Interviewer: A phenylalanine in a loop marks this site on a DUF2195 family protein from Salmonella enterica. The target sequence is: MDNPLAECVDIHPVHRQEMDNLTILKTTVTLKKSTGECGCFSTLINYTSLLAQDVEGYGRGSAYSLQEGNISLAKMQGRYPFSFVLSVDNQSVRDQKLALMIRCTPPL

The starting nanobody is: QVQLQESGGGLVQAGGSLRLSCVASGRLSSSTSMVWFRQAPGKERKFVAAIYRTRTLYAESVKGRFTISRDNAKNTVHLQMNSLKPEDTAVYYCHSQNYYSYDDYWGKGTQVTVSS

The predicted pose of the binder on its target:
């Protein structure tokens, strides 16, 4: 019982790529339902990247994020490619496992 | 650390009403969204209703029948369920998300059973 968006959004990682100073995660996204059908008050979703070792502290007030962003997955139902920026300093995370966490974006 | 506890579930005949409560053990900030989900046996958990400050959302299947409300002084969220149908039978879970602190909590759930 730990993913409030599972009903709406499935994000399947494909591969990790370094480009210039960035670490990018290429994914396949399936948008099953609109964010409002999962209890989000915004059409955007929030993502947070962190070191995999820090995932246990996420949701308990002790997360150390690498990147945060609000993004639109406004495509119709189906599968499509989408790329997330996980780090803007790829040297600091070069050989480390990373995690991508998804949650509702607060409304304006 | 916050703990959420649901109450108010039970057995009720179709057409009846129940009022669920979710009490938080710690103070919930104004940046916290409160959500009710439900899960029937063998099915996916489904969104029911959400409240954030003065805004509310409802799943289409419950709109007009269920009302979510929040009492910030008592750290409590309520779900008033009217005109209950057998399809509403499920375990109902309370969930909180603080938008700015990464805090995320789930209750243990309360059973609602609606008989024909």
């Amino acid at each position: 019982m730990d993913n409030p968006l599972a009903e709406c959004v499935d994000i399947h990682p494909v591969h990790r790529q370094e480009m210039d100073n960035l670490t990018i995660l290429k994914t396949t996204v399936t948008l099953k339902k609109s964010t409002g059908e999962c209890g989000c008050f915004s059409t955007l979703i929030n993502y947070t990247s962190l070191l995999a070792q820090d995932v246990e502290g996420y949701g308990r007030g002790s997360a150390y994020s690498l990147q945060e962003g609000n993004i639109s997955l406004a495509k119709m139902q189906g599968r499509y490619p989408f790329s997330f920026v996980l780090s803007v300093d790829n040297q600091s995370v070069r050989d480390q496992k990373l995690a991508l966490m998804i949650r509702c974006t607060p409304p304006l | 650390q916050v703990q959420l506890q649901e109450s108010g579930g039970g057995l009720v005949q179709a057409g009846g009403s129940l009022r669920l409560s979710c009490v938080a053990s710690g103070r919930l900030s104004s940046s916290t969204s409160m959500v009710w989900f439900r899960q029937a046996p063998g099915k996916e958990r489904k969104f029911v209703a959400a409240i954030y400050r003065t805004r509310t959302l409802y799943a289409e299947s419950v709109k007009g029948r269920f009302t979510i409300s929040r009492d910030n002084a008592k750290n409590t969220v309520h779900l008033q369920m009217n005109s209950l149908k057998p399809e509403d039978t499920a375990v109902y879970y309370c969930h909180s998300q603080n938008y700015y602190s990464y805090d995320d909590y789930w209750g243990k759930g309360t059973q609602v059973t609606v008989s024909s």

How do they meet?

Designer: Every structure and outcome here is a computed prediction, not a measurement. Numbering runs sequentially along each chain, without an antibody scheme. That phenylalanine, target Phe41, lies against the binder's CDR2. The framework covers target Pro4, while CDR3 reaches the target's Tyr58 to Gly61 loop and its Arg103 to Pro107 stretch.

Interviewer: What comes of phenylalanine in place of the binder's His95 and histidine in place of its Asp103?

Designer: The pair is predicted to be helpful and becomes the running best. Phe95 keeps the contact with target Pro4, whose nonpolar ring may suit it. His103 gives up a hydrogen bond to the target's Gly61 backbone, while binder Asp104 gains a salt bridge with target Arg103. Either swap could be responsible.

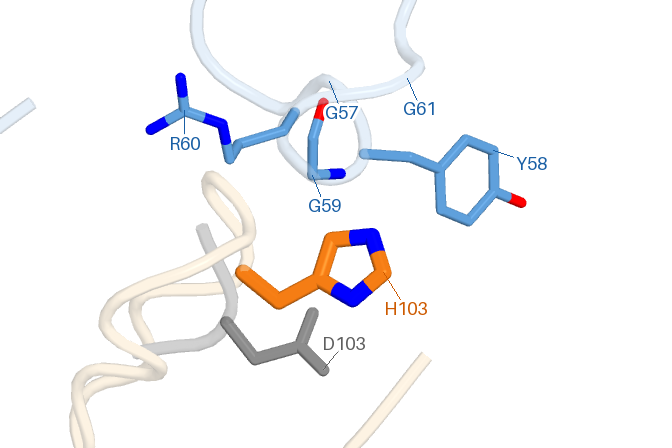
Histidine in place of Asp103 near target Gly59 to Gly61, with the old side chain gray, the new one orange and target residues blue. Each close-up shows one of several predicted models, with close polar atoms joined by dashes; the text goes by what most predictions agree on, which may be fewer bonds.

Interviewer: On that design, what about histidine in place of Tyr102 and leucine in place of His103?

Designer: This variant is also predicted to be helpful, so the running best now carries Phe95, His102 and Leu103. His102 preserves tyrosine's hydrogen bond to target Glu68, settles against target Tyr58 and Arg103, and bonds backbone to backbone with target Gly59 and Arg60. Leu103 rests on that arginine, where histidine only grazed Gly59. A smaller ring at 102 may let the loops fit more closely.

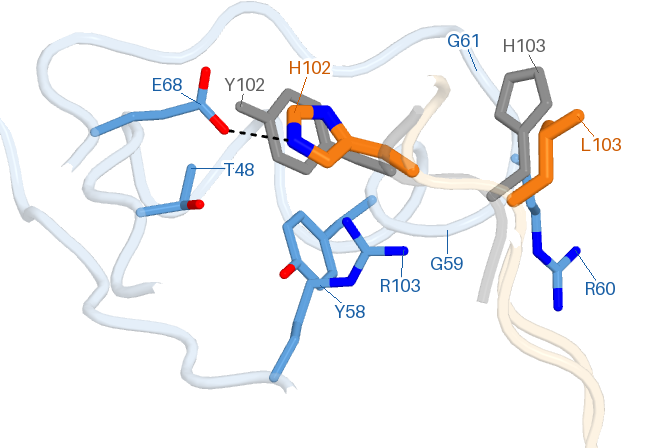
Histidine in place of Tyr102 and leucine in place of His103, with target Tyr58, Arg60, Glu68 and Arg103.

Interviewer: And histidine in place of Tyr99 with alanine in place of Asp104?

Designer: That is predicted to be very harmful. His99 still meets target Cys104 and Pro106 but loses Thr105. Alanine has no charge for the salt bridge with target Arg103, and the backbone bond to target Gly59 goes too, so CDR3 probably loosens on both sides.

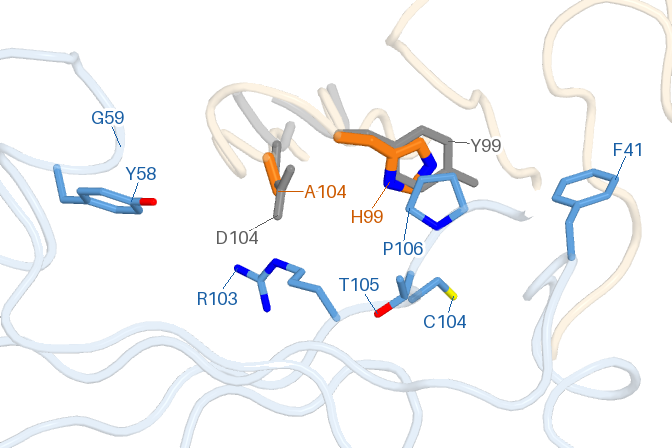
Histidine in place of Tyr99 and alanine in place of Asp104, with target Gly59 and Arg103 to Pro106.

Interviewer: How does the binder fare with tyrosine in place of Ser33 and glutamate in place of Phe95?

Designer: The swaps are predicted to be harmful. In CDR1, Tyr33 leans on target Phe41, which serine hardly reached. Glu95 leaves target Pro4 for a salt bridge with target Arg60. The pose shifts, and the framework loses a salt bridge to target Asp2 and a backbone bond to target Glu7, which may outweigh the gains.

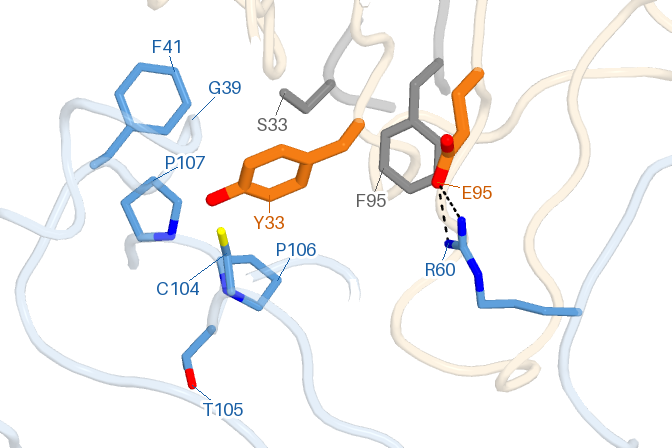
Tyrosine in place of Ser33 and glutamate in place of Phe95, with target Phe41 and Arg60.

Interviewer: What about methionine in place of Phe95 and leucine in place of Asn98?

Designer: Together they are predicted to be very harmful. Leu98 retains the backbone bond to target Arg103, but Met95 leaves target Pro4 and finds no stable partner. Binder Gln97, His102 and Asp104 lose hydrogen bonds to the target's backbone. A flexible chain at 95 may brace CDR3 less well than a ring.

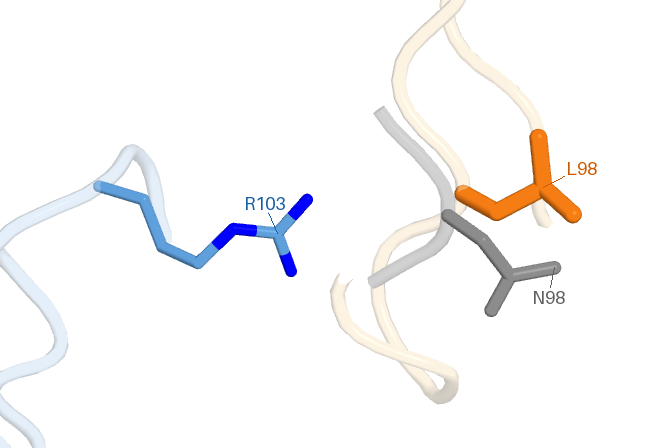
Leucine in place of Asn98, beside target Arg103.

Interviewer: Suppose CDR3 has phenylalanine in place of Gln97 and tryptophan in place of His102?

Designer: The predicted effect is strongly harmful. Gln97 lies against target Arg103 and hydrogen bonds to the target's Cys104 backbone; phenylalanine does neither. Trp102 spreads onto target Thr48, Met101 and Ile102 and bonds to Tyr58, but drops histidine's bonds to target Gly59, Arg60 and Glu68. Binder Asp104 loses its salt bridge too. Bulk seems a poor substitute for that polar network.

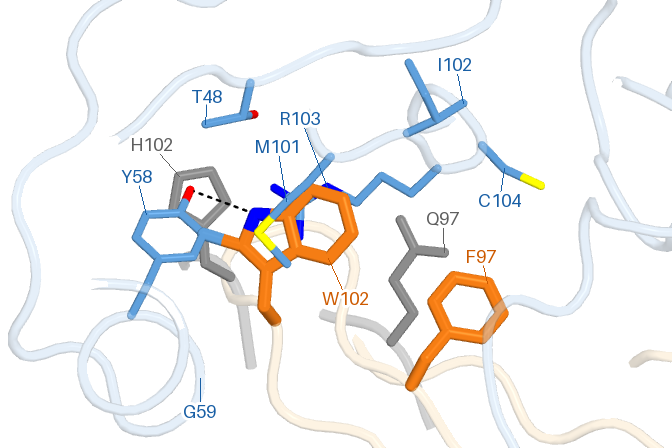
Tryptophan in place of His102 and phenylalanine in place of Gln97, with target Thr48, Tyr58, Arg103 and Cys104.

Interviewer: What happens with valine in place of Tyr52 and glutamine in place of Leu103?

Designer: This variant is predicted to be very harmful, and the binder cannot be placed reliably. In the running best, Tyr52 spans target Phe41 and Pro107, and Leu103 meets target Arg60. Valine may be too short to span those rings, but there are no dependable new contacts to check.

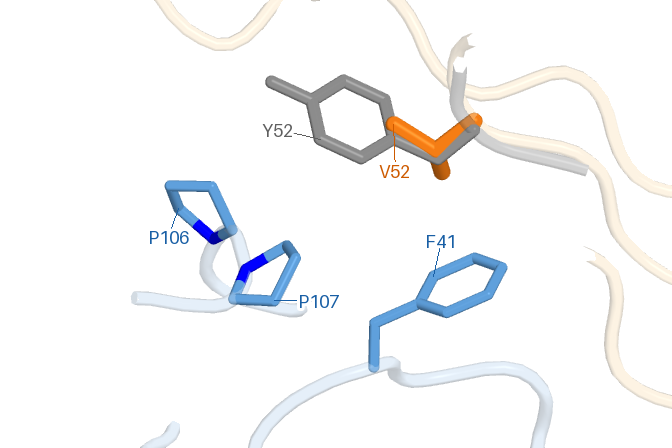
Valine in place of Tyr52, overlaid on the earlier design's pose, with target Phe41, Pro106 and Pro107.

Interviewer: And alanine in place of Gln97 with phenylalanine in place of Tyr99?

Designer: These swaps are predicted to be harmful. The binder docks differently: both positions leave the target's Arg103 to Pro106 stretch for the area around its Ser42 and Thr43. Each swap removes a polar group, which suggests that the amide, the hydroxyl or both help set the orientation.

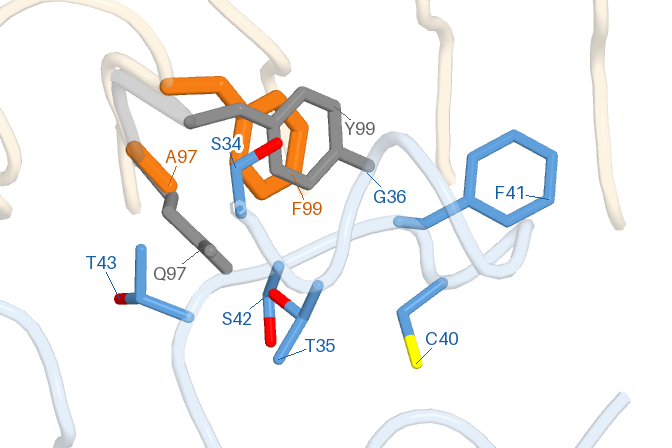
Phenylalanine in place of Tyr99 and alanine in place of Gln97, with the old binder overlaid on the new pose near target Phe41, Ser42 and Thr43.

Interviewer: How about proline in place of Arg55 and arginine in place of Tyr105?

Designer: That combination is predicted to be harmful. In CDR2, Pro55 keeps target Phe41 but not Pro107, plausibly because it lacks arginine's reach. Binder position 105 only skims the target's Gly59 loop with either side chain, and binder Asn98 loses its backbone bond to target Arg103.

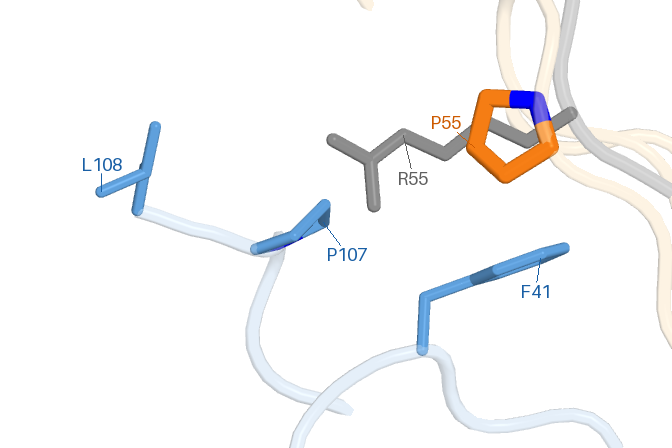
Proline in place of Arg55, with target Phe41, Pro107 and Leu108.

Interviewer: What do tryptophan in place of Tyr52 and isoleucine in place of Tyr99 do?

Designer: They are predicted to be highly harmful. Trp52 holds target Phe41 and Pro107 and adds Pro106. Ile99 also meets that Pro106, but trades target Cys104 and Thr105 for Asn46 and Arg103, and binder Arg55 slips off target Pro107. A branched chain may fit this stretch less well than a flat ring, or tryptophan may crowd its neighbours.

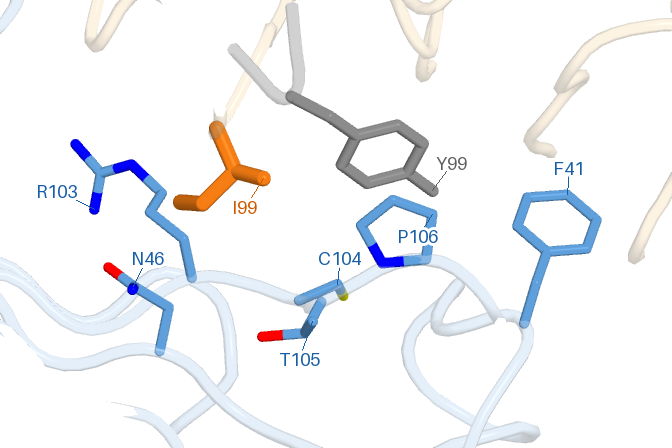
Isoleucine in place of Tyr99, with target Asn46 and Arg103 to Pro106.

Interviewer: What about isoleucine in place of Leu57 and histidine in place of Asp104?

Designer: The variant is predicted to be harmful. In CDR2, Ile57 stays on target Phe41 but loses Gly39. His104 keeps the backbone bond to target Gly59 and adds contact with target Met101, yet offers target Arg103 a hydrogen bond instead of a salt bridge. That arginine may prefer an acidic partner.

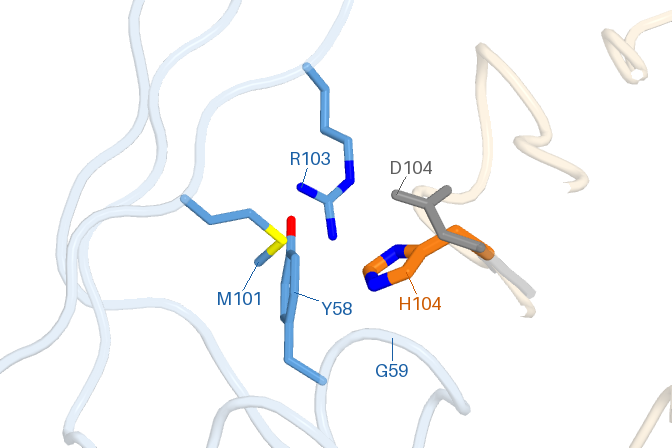
Histidine in place of Asp104, with target Gly59, Met101 and Arg103.

Interviewer: And aspartate in place of Tyr52 with phenylalanine in place of Leu57?

Designer: This is predicted to be very harmful, and no trustworthy pose emerges. Both original side chains adjoin target Phe41. A charge beside that nonpolar ring could be costly, as could extra bulk at 57, but contacts cannot settle it.

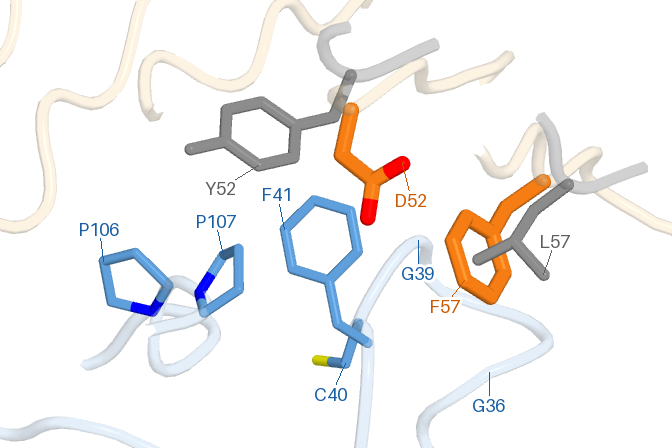
Phenylalanine in place of Leu57 and aspartate in place of Tyr52, with target Gly39, Phe41 and Pro107.

Interviewer: What follows from methionine in place of Ala50 and aspartate in place of Tyr99?

Designer: Again the pair is predicted to be very harmful, leaving the binder's position uncertain. Ala50 in CDR2 sits against target Phe41, where methionine may not fit. Aspartate lacks the broad face that Tyr99 lays along target Cys104 to Pro106. Either might be the cause.

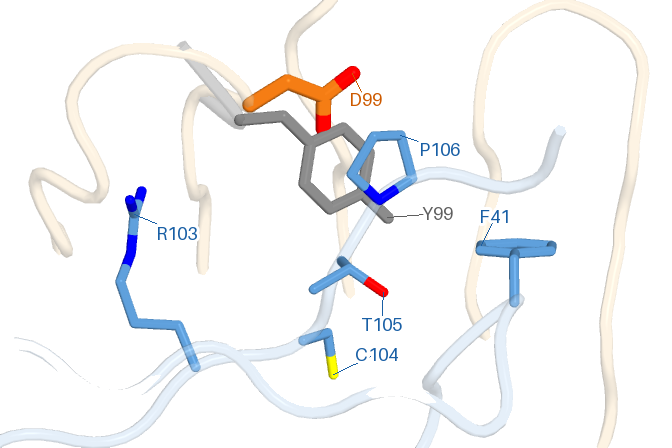
Aspartate in place of Tyr99, overlaid on the earlier design's pose, with target Phe41 and Arg103 to Pro106.

Interviewer: How does CDR3 take proline in place of Ser101 and arginine in place of Tyr105?

Designer: Those swaps are predicted to be harmful. Pro101 meets target Asn46 and Glu68, where serine had no lasting contact, and Arg105 stays peripheral. The pose shifts, with binder Lys46 gaining a salt bridge to target Glu7 and binder Phe47 losing its backbone bond there. These mixed changes don't clearly explain the result.

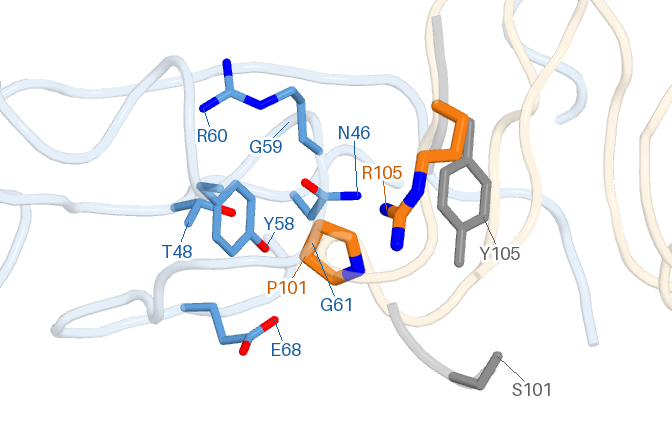
Proline in place of Ser101 and arginine in place of Tyr105, with the old binder overlaid on the new pose near target Asn46, Arg60 and Glu68.

Interviewer: What about histidine in place of Gln97 and proline in place of Leu103?

Designer: The prediction is a strongly harmful change. His97 remains against target Arg103 but misses the bond to the target's Cys104 backbone. Pro103 leaves target Arg60 and only brushes Gly59. Framework contacts with target Asp2 and Pro4 also drop away, perhaps because proline's constrained backbone alters how the binder sits.

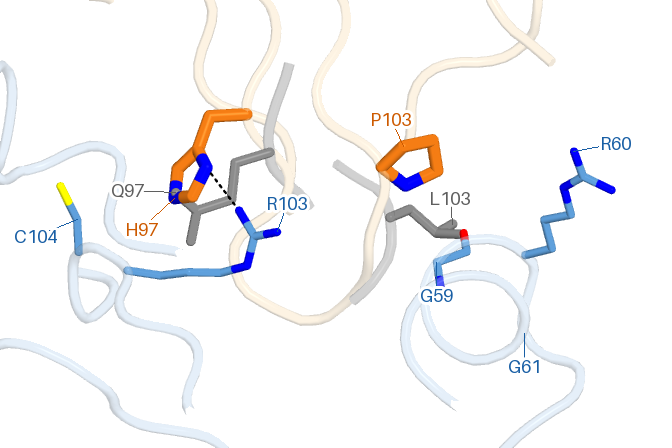
Histidine in place of Gln97 and proline in place of Leu103, with target Gly59, Arg60, Arg103 and Cys104.

Interviewer: And histidine in place of Phe95 with tryptophan in place of His102?

Designer: This variant is predicted to be very harmful. His95 still touches target Pro4. Trp102 bonds to target Thr48 but abandons Gly59, Arg60 and Glu68, while binder Asp104 loses its backbone bond and salt bridge. Both Trp102 variants show these losses, which suggests the ring is too large, though neither isolates it.

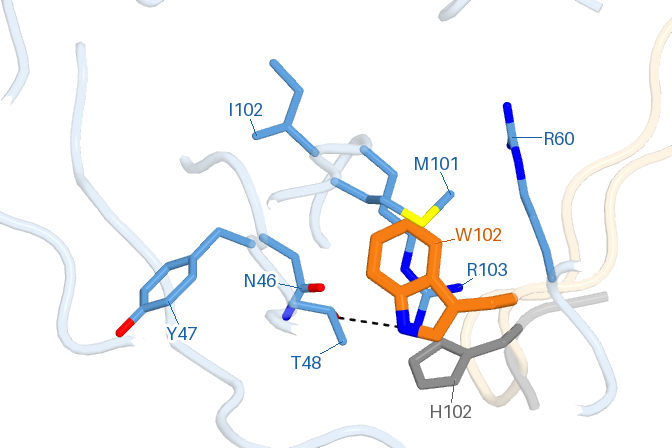
Tryptophan in place of His102, with target Thr48, Met101, Ile102 and Arg103.

Interviewer: Which design comes out best overall?

Designer: The second variant, whose predicted interface is confident. Relative to the start, it has phenylalanine in place of His95, histidine in place of Tyr102 and leucine in place of Asp103. Its sequence is: QVQLQESGGGLVQAGGSLRLSCVASGRLSSSTSMVWFRQAPGKERKFVAAIYRTRTLYAESVKGRFTISRDNAKNTVHLQMNSLKPEDTAVYYCFSQNYYSHLDYWGKGTQVTVSS

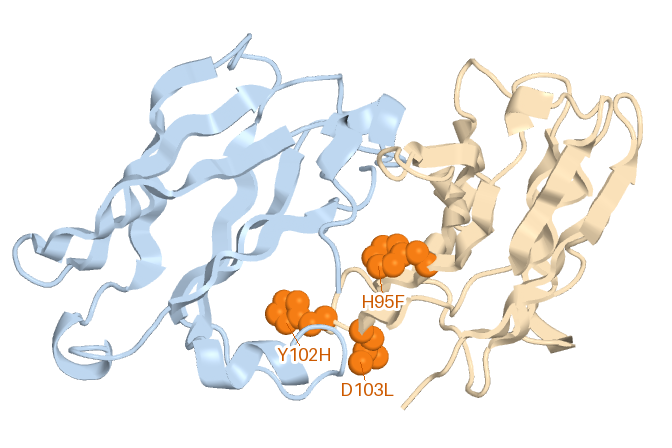
The whole final complex, with the target pale blue, the binder pale orange and side chains that differ from the start as orange spheres.

Interviewer: So what does this target want from a binder?

Designer: The swaps come in pairs, so preferences at single positions are inferences. The predictions favor surrounding target Phe41 with a small Ala50, an aromatic Tyr52, a long Arg55 and an aliphatic Leu57. They favor covering target Pro4 with rings, namely binder Phe95 alongside framework Phe37 and Trp106.

In CDR3, they favor Gln97's amide for the target's Cys104 backbone and Tyr99's ring along target Cys104 to Pro106. A compact, polar His102 suits target Glu68 and the Gly59 loop, Leu103 supplies nonpolar contact with target Arg60, and an acidic Asp104 pairs with target Arg103.

They disfavor variants with tryptophan at binder position 102, acids at 52, 95 or 99, or proline at 55, 101 or 103. New contacts tend not to pay in these predictions when they cost the existing backbone hydrogen bonds.